Q: One glutamate on a target helix stands out, because a run of backbone groups in the nanobody's CDR2 loop hydrogen-bonds to it. The target is a Mediator complex subunit 15 KIX domain-containing protein from Stephania.

Its sequence, possibly just one domain, is: MRMVSRRSERVEPPPPHFPNWRAQLDPASRSRIINKIMETLRRHLPISGPEGLIELQKIAVRFEEKIFDSASSQTDYLRKLSLKMLTMETKSQSTGGHNSSQASSAT

The starting nanobody is: EVKLVESGGGLVQPGGSLRLSCAASGSISDYIYMGWYRQTPGKQRDLVADIYIAGLTRYGDSVKGRFTISRDNTKNTVYLQMNSLKPEDTAVYYCYGYDWDGNSYWGQGTQVTVSS

Folding the sequences together gives this model.
């Protein structure tokens, strides 16, 4: 009989003394975060067209991986993401009036 | 603090070549985007060429086929190879970088003059 109810690696609960927060963060949550990173970068980089969107996705994946790999918990991961995203938004809003040119403006 | 330093500008005859260098004080891997812009007096800086960390390159219409942007991680430098130079390429050329934290950096600029 096929194991209809569970995968074999899902039969055993994770040990409580080794909290593997990365294994418990579902892939759909990471994909939604990657898409949000893409939207933020798209507003700050002069990127366009199909090749540009592919490049943005590669950058966003690397961005998320750096934070995912450095975080100590899911709470720390979300905190680091939120802070980094806020920092990027704040700097974009302040750069447009200070320099004579806007290097990060979307065109 | 000085993060990006341009070099390689100068005086050249029409049809000549120059290579500009942009040296990063840290690692060029710190920048998700680097680009070359140029400015003539009284005008805004125009995109010449740019390069993204994953390898995408772009060129302004007036320089396509004549200019090439590249990265050399071992020399920690972004290059602009300029061939078939024309008088209208005369400008101050600036290196620009945008890092993973959303900080923008401009170099000091290097003068390129194309004159017979």
């Amino acid at each position: 009989m096929r194991m209809v109810s569970r995968r074999s690696e899902r039969v055993e609960p994770p040990p409580p003394h080794f909290p593997n927060w990365r294994a418990q963060l579902d892939p759909a949550s990471r994909s939604r975060i990657i898409n949000k990173i893409m939207e933020t970068l798209r507003r700050h980089l002069p990127i366009s067209g199909p090749e540009g969107l592919i490049e943005l996705q590669k950058i966003a994946v690397r961005f998320e991986e750096k934070i995912f790999d450095s975080a100590s918990s899911q709470t720390d991961y979300l905190r680091k993401l939120s802070l980094k995203m806020l920092t990027m938004e704040t700097k974009s809003q302040s750069t447009g009036g200070h320099n004579s040119s806007q290097a990060s403006s979307a065109t | 603090e000085v993060k990006l330093v341009e070099s390689g500008g100068g005086l050249v005859q029409p049809g000549g070549s120059l290579r500009l260098s942009c040296a990063a004080s840290g690692s060029i891997s710190d920048y998700i985007y680097m680009g070359w812009y140029r400015q003539t007096p009284g005008k805004q800086r125009d995109l010449v060429a740019d390069i993204y960390i994953a390898g995408l390159t772009r060129y302004g219409d007036s320089v396509k086929g004549r200019f090439t942007i590249s990265r050399d991680n071992t020399k920690n430098t972004v290059y602009l190879q300029m061939n078939s130079l024309k008088p209208e390429d005369t400008a101050v050329y600036y290196c620009y970088g945008y890092d993973w934290d959303g900080n923008s950096y401009w170099g000091q600029g290097t003068q390129v003059t194309v004159s017979s």

What kind of evidence is there for how they fit together?

A: Every structure and binding effect here is computed, and nothing is measured. Each mutant is made from the best design so far, the incumbent, and compared with it. Numbering is sequential along each chain and follows no antibody scheme.

Q: The backbone of binder Gly55 bonds to that glutamate, target Glu55. Tell me what Gly55 to Pro does to affinity.

A: It lowers predicted affinity sharply, leaving no reliable pose. Proline lacks an amide hydrogen and restricts the backbone, so it probably spoils a turn that suits glycine.

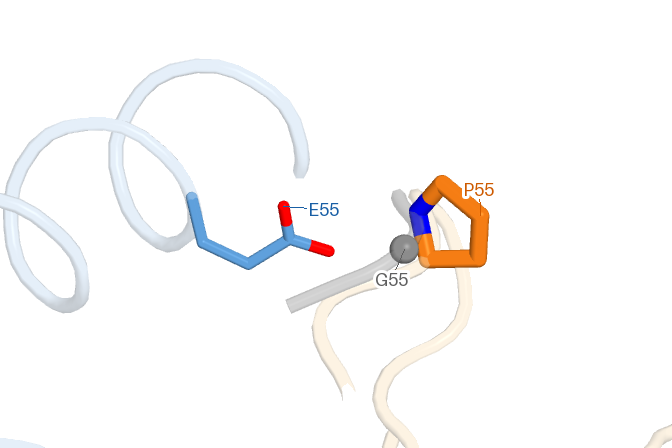
Gly55 to Pro beside target Glu55, with the old residue in gray, the new in orange and the target in blue. Dashes in these pictures mark polar contacts in a single prediction; some don't hold up in repeat predictions, and the text doesn't count them.

Q: Tyr52 in CDR2 lies against target Leu45, Ile47, Glu55 and Ile59 and hydrogen-bonds to the backbone of Pro46. Is Tyr52 to Gly tolerated without loss of affinity?

A: No, much of the predicted affinity is lost, and the binder finds no clear placement. Removing the ring likely leaves a gap over this largely hydrophobic patch.

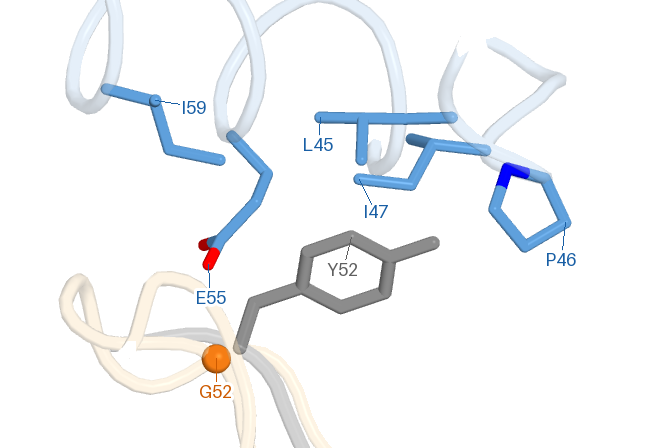
Tyr52 to Gly, with target Leu45, Pro46, Ile47, Glu55 and Ile59.

Q: Leu56 in CDR2 touches target Glu51 and Glu55, bonding to the latter through its backbone. Does the Leu56 to Asn mutant bind more tightly than the incumbent?

A: No, modelled binding is far weaker and the pose is uncertain. Asparagine offers the same backbone, so the loss probably reflects leucine's missing nonpolar bulk.

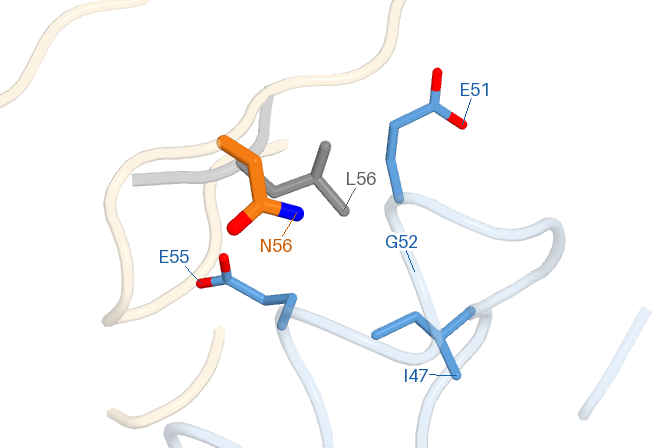
Leu56 to Asn, with target Ile47, Glu51, Gly52 and Glu55.

Q: Asp50 in CDR2 only grazes target Pro46. What does Asp50 to Glu do to the strength of the complex?

A: It is predicted to strengthen it, and this mutant becomes the incumbent. Glu50 still only grazes Pro46, but the binder shifts. Its Ile53 gains a backbone hydrogen bond to target Glu55, and its Arg58 reaches target Ile47. Meanwhile binder Tyr33 leaves target Pro46, and binder Tyr52 loses its contact with Leu45 and its bond to Pro46. The benefit seems to come indirectly, through this reseating.

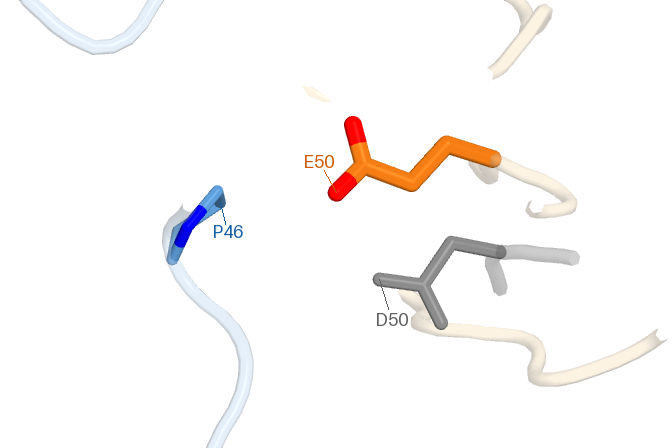
Asp50 to Glu, with target Pro46.

Q: Tyr96 in CDR3 has no lasting contact with the target. Describe how the Tyr96 to Leu mutant binds compared with the incumbent.

A: It is expected to bind far more weakly, with no dependable pose. The contacts don't explain this, though the ring may help support the loop.

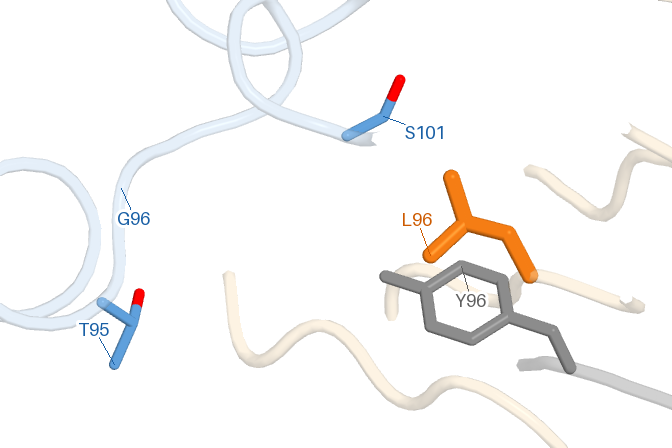
Tyr96 to Leu, with target Thr95, Gly96 and Ser101.

Q: Asp101 in CDR3 forms a salt bridge with target Lys84. Tell me what Asp101 to Glu does to affinity.

A: It lowers computed affinity, although the bridge survives. Charge alone is apparently not enough, and the longer, more flexible side chain may cost more to hold in place.

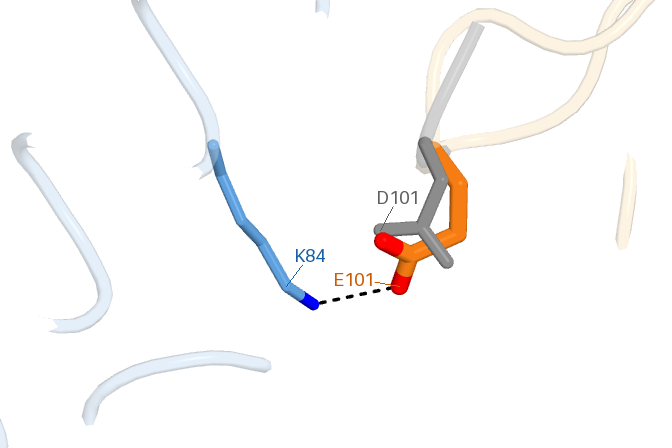
Asp101 to Glu, with target Lys84.

Q: Is Asp101 to Thr, at that same bridge, tolerated?

A: No, predicted affinity falls steeply and no convincing complex forms. Threonine is short but neutral, so the likely cause is the lost charge pairing with target Lys84.

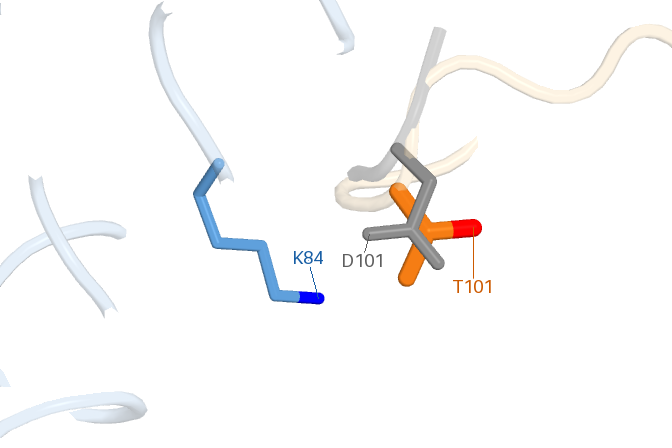
Asp101 to Thr, with target Lys84.

Q: Binder Tyr52 now rests on target Ile47 and Glu55, and Tyr98 in CDR3 on target Leu45. Does combining Tyr52 to Pro with Tyr98 to Ser give tighter binding?

A: No, computed binding is far weaker, without a trustworthy pose. Both mutations remove aromatic packing, which plausibly matters, but their effects can't be separated.

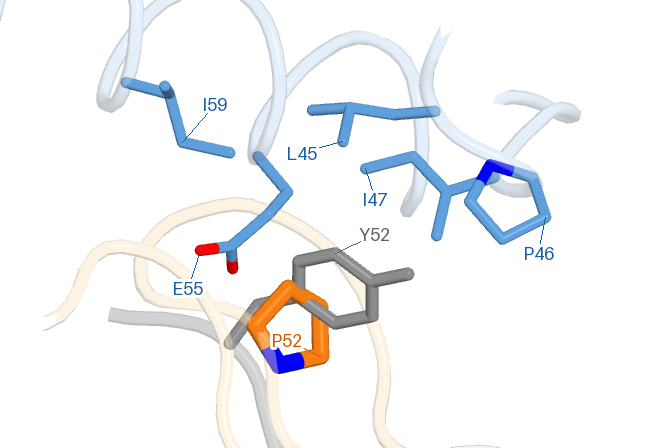
Tyr52 to Pro, with target Leu45, Pro46, Ile47, Glu55 and Ile59.

Q: In the incumbent, Leu56 touches target Ile47, Glu51 and Glu55. What does Leu56 to Phe do to the strength of the complex?

A: It weakens the modelled complex. Phenylalanine keeps those contacts and the backbone bond, and adds target Gly52, so the contacts don't account for the loss. Perhaps leucine's branched shape fits better than a flat ring.

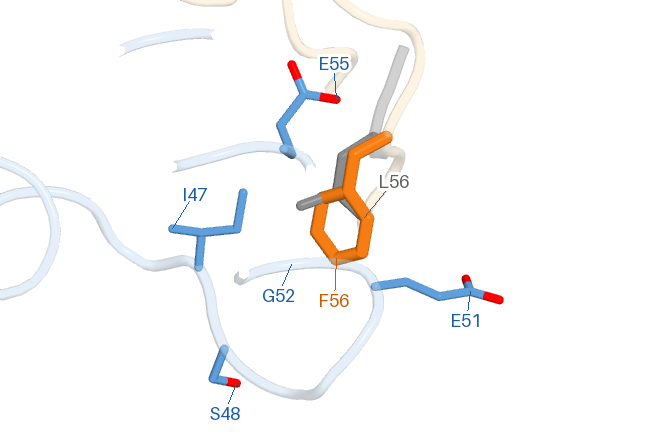
Leu56 to Phe, with target Ile47, Ser48, Glu51, Gly52 and Glu55.

Q: Binder Gly55 bonds to target Glu55, and binder Asp101 pairs with target Lys84. Describe binding with both Gly55 to Asn and Asp101 to Gly.

A: It is predicted to be far weaker than the incumbent's, and the placement is unresolved. Glycine cannot form the salt bridge, and asparagine may strain the CDR2 turn. Either or both could be responsible.

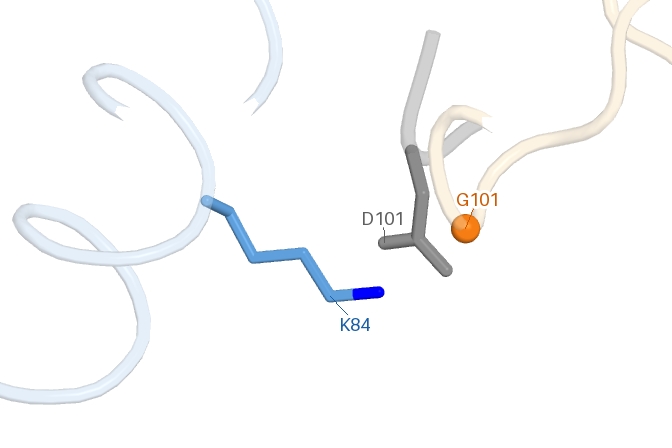
Asp101 to Gly, with target Lys84.

Q: Arg58 in CDR2 lies along target Pro46 and Ile47 and hydrogen-bonds to the proline's backbone. Tell me what Arg58 to Val does to affinity.

A: It greatly lowers expected affinity, and no pose is well supported. Valine is probably too short to reach this target loop, and its side chain cannot donate a hydrogen bond.

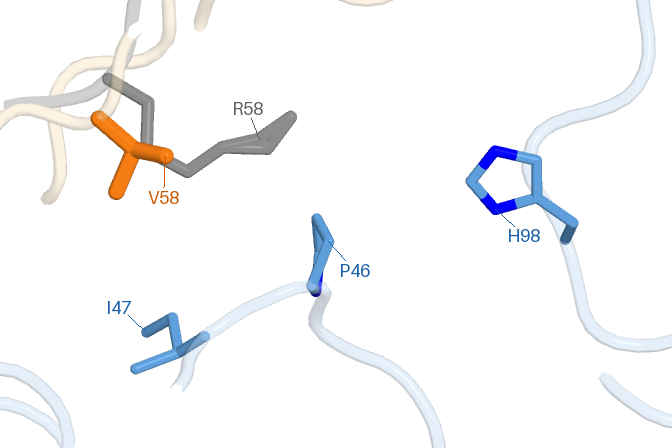
Arg58 to Val, with target Pro46, Ile47 and His98.

Q: In CDR3, Asn103 touches and hydrogen-bonds to target Lys91, while Ser104 brushes target Thr95. Are Asn103 to Asp and Ser104 to His tolerated together?

A: Yes, predicted affinity even improves, and both join Glu50 in the incumbent. Asp103 stays against target Lys91 and forms a salt bridge with it, while His104 meets target Gly97. Binder Asp101 gains a backbone bond to Lys91, and binder Ile32 and Trp106 reach target Leu45 and Gln102, respectively. Another acid near the target's lysines makes chemical sense, but neither mutation can take sole credit.

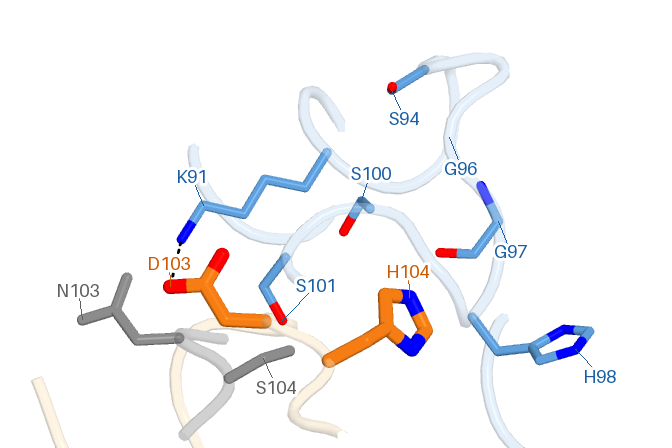
Asn103 to Asp and Ser104 to His, with target Lys91, Gly97 and neighbouring residues.

Q: Binder Arg58 contacts target Pro46 and Ile47, and binder Tyr98 covers target Leu45. Does a mutant with Arg58 to Tyr and Tyr98 to Leu bind more tightly?

A: No, modelled binding is far weaker. Tyr58 keeps only Ile47, and Leu98 scarcely reaches Leu45. The binder moves, losing the bond from its Ile53 to target Glu55 and the contact of its Trp106 with target Gln102. Thinner packing on the target loop, from either mutation, is a likely cause.

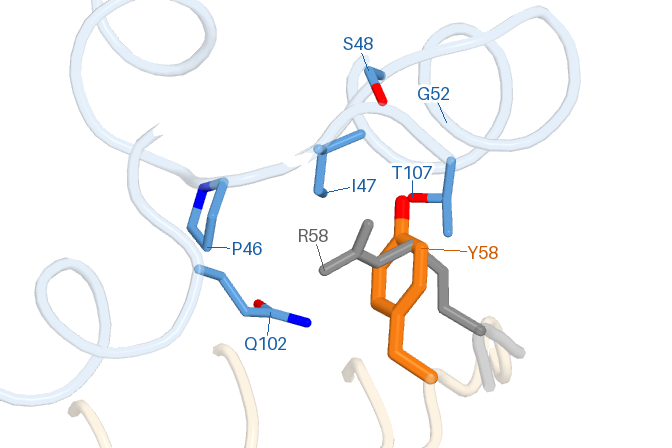
Arg58 to Tyr, with target residues including Pro46, Ile47 and Ser48.

Q: Tyr33 in CDR1 also sits against target Leu45. What does Tyr33 to Leu do to the strength of the complex?

A: It is computed to weaken it. Leu33 makes only glancing contact with Leu45, and binder Leu56 loses target Glu51. Leucine seems to lack the ring's reach.

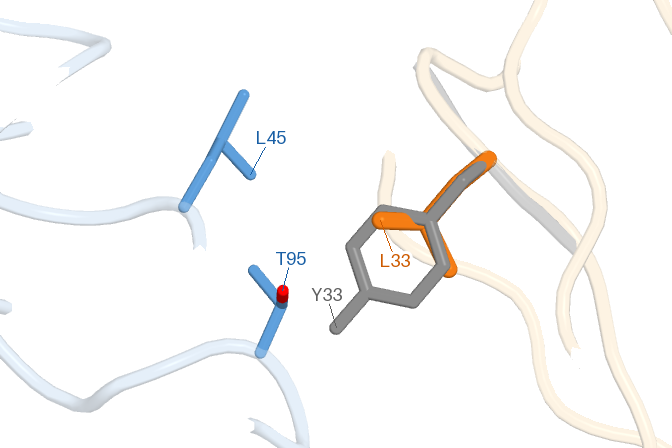
Tyr33 to Leu, with target Leu45 and Thr95.

Q: Ile53 in CDR2 touches target Arg62 and bonds through its backbone to target Glu55. Describe how the Ile53 to Tyr mutant binds.

A: It is predicted to bind more tightly than the incumbent, and replaces it. Tyr53 keeps both interactions and adds target Ile59, while the pose shifts and binder Trp106 leaves target Gln102. The broad ring probably covers more of the helix face.

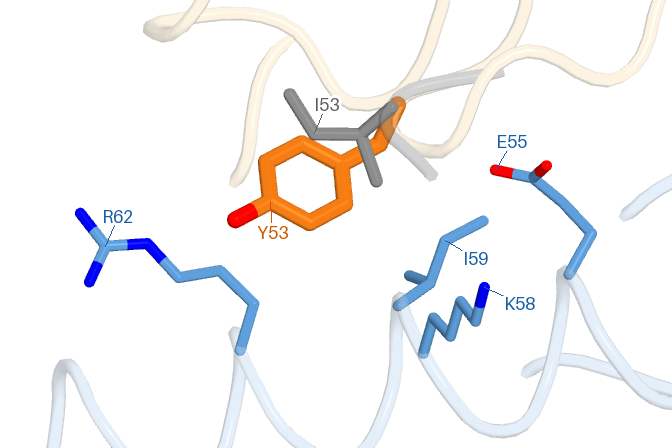
Ile53 to Tyr, with target Glu55, Lys58, Ile59 and Arg62.

Q: So binder Tyr53 spans target Ile59 and Arg62, while binder Tyr96 now skims target Asn99. Tell me what Tyr53 to Asn with Tyr96 to Ile does to affinity.

A: The pair lowers predicted affinity. Asn53 keeps Ile59 and hydrogen-bonds to Arg62 but gives up target Glu55, and Ile96 has no steady partner. Binder Asp30 gains a salt bridge to target Lys66, and binder Tyr52 regains target Leu45 and Ile59. However, binder Leu56 and Trp100 lose target Glu51 and Arg62, respectively, and binder Asp101 loses its backbone bond to target Lys91. The losses apparently outweigh the gains, with neither mutation singled out.

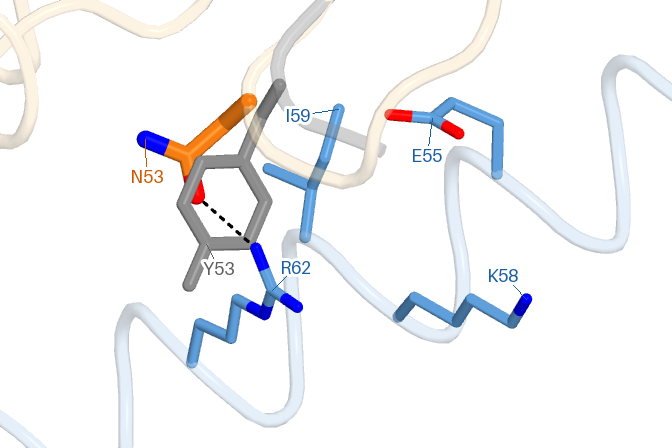
Tyr53 to Asn, with target Glu55, Lys58, Ile59 and Arg62.

Q: Binder Asp101 holds target Lys84 and Lys91, and binder Tyr96 lies just within reach of target Asn99. Is Tyr96 to Glu with Asp101 to Leu tolerated?

A: No, computed affinity drops heavily. Leu101 only brushes target Lys84, Thr87 and Lys91, and Glu96 hardly meets target His98. In the altered pose, binder Tyr33 touches His98 and binder Glu50 hydrogen-bonds to it, while binder Leu56 loses target Glu51. The missing salt bridge is a plausible cause, though losing Tyr96 may also contribute.

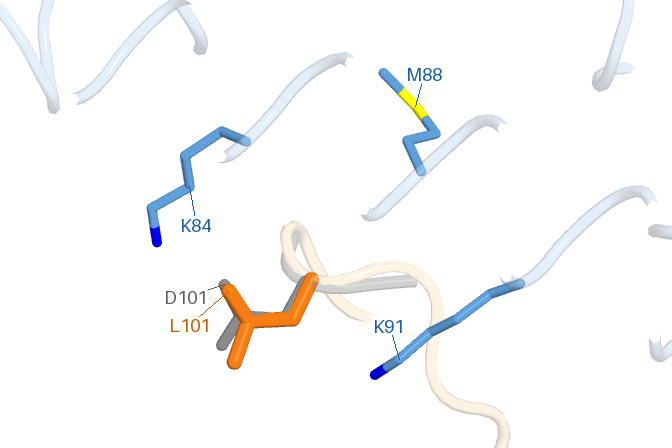
Asp101 to Leu, with target Lys84, Met88 and Lys91.

Q: Binder Tyr33 still leans on target Leu45. Does the Tyr33 to Phe mutant bind more tightly than the incumbent?

A: No, predicted binding is essentially unchanged, so Tyr33 stays. Phenylalanine keeps the Leu45 contact. Together with the leucine result, this suggests that the ring matters and the hydroxyl adds little.

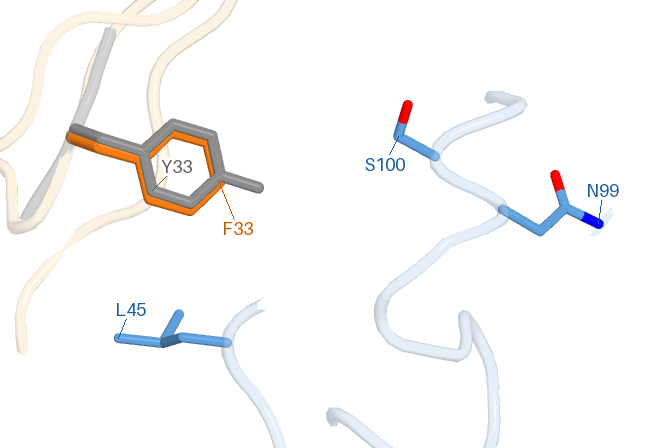
Tyr33 to Phe, with target Leu45, Asn99 and Ser100.

Q: Which design comes out best overall?

A: The one carrying Asp50 to Glu, Ile53 to Tyr, Asn103 to Asp and Ser104 to His. It is predicted to bind far better than the start, with a confidently modelled interface.

Its sequence is: EVKLVESGGGLVQPGGSLRLSCAASGSISDYIYMGWYRQTPGKQRDLVAEIYYAGLTRYGDSVKGRFTISRDNTKNTVYLQMNSLKPEDTAVYYCYGYDWDGDHYWGQGTQVTVSS

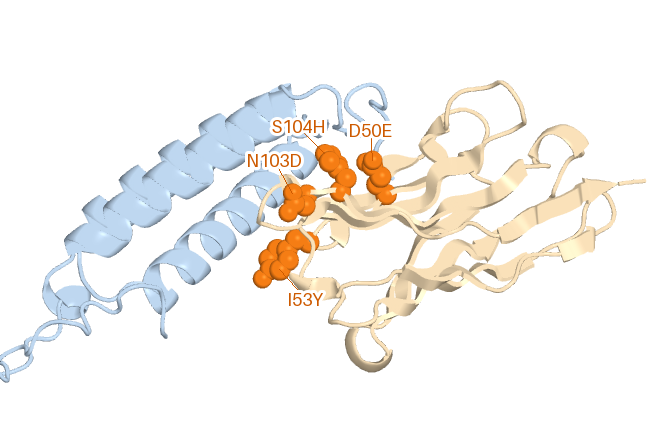
The final complex, with the target in pale blue, the binder in pale orange and side chains that differ from the start as orange spheres.

Q: What does this target want from a binder?

A: The predictions favor a CDR2 whose backbone, from residue 53 to 56, cradles target Glu55, with glycine at 55 and leucine at 56. Tyrosine at binder position 53 extends the packing over target Ile59 and Arg62, and glutamate at 50 appears to help the loop settle.

They also favor large side chains over the target's Leu45, Pro46 and Ile47, supplied by an aromatic ring at binder position 33 along with Tyr52, Arg58 and probably Tyr98, which changes only in paired mutations. Binder Ile32 and Trp100 cover the surface around target Ile59, though no mutant tests them. Facing target Lys84 and Lys91, the preference is for aspartate at binder position 101, and for Asp103 and His104 as a pair.

The predictions argue against proline in the CDR2 turn, shrinking the packing residues, and making binder Leu56 polar or aromatic. They also disfavor lengthening or neutralizing binder Asp101, and replacing binder Tyr96 just because it makes so little contact.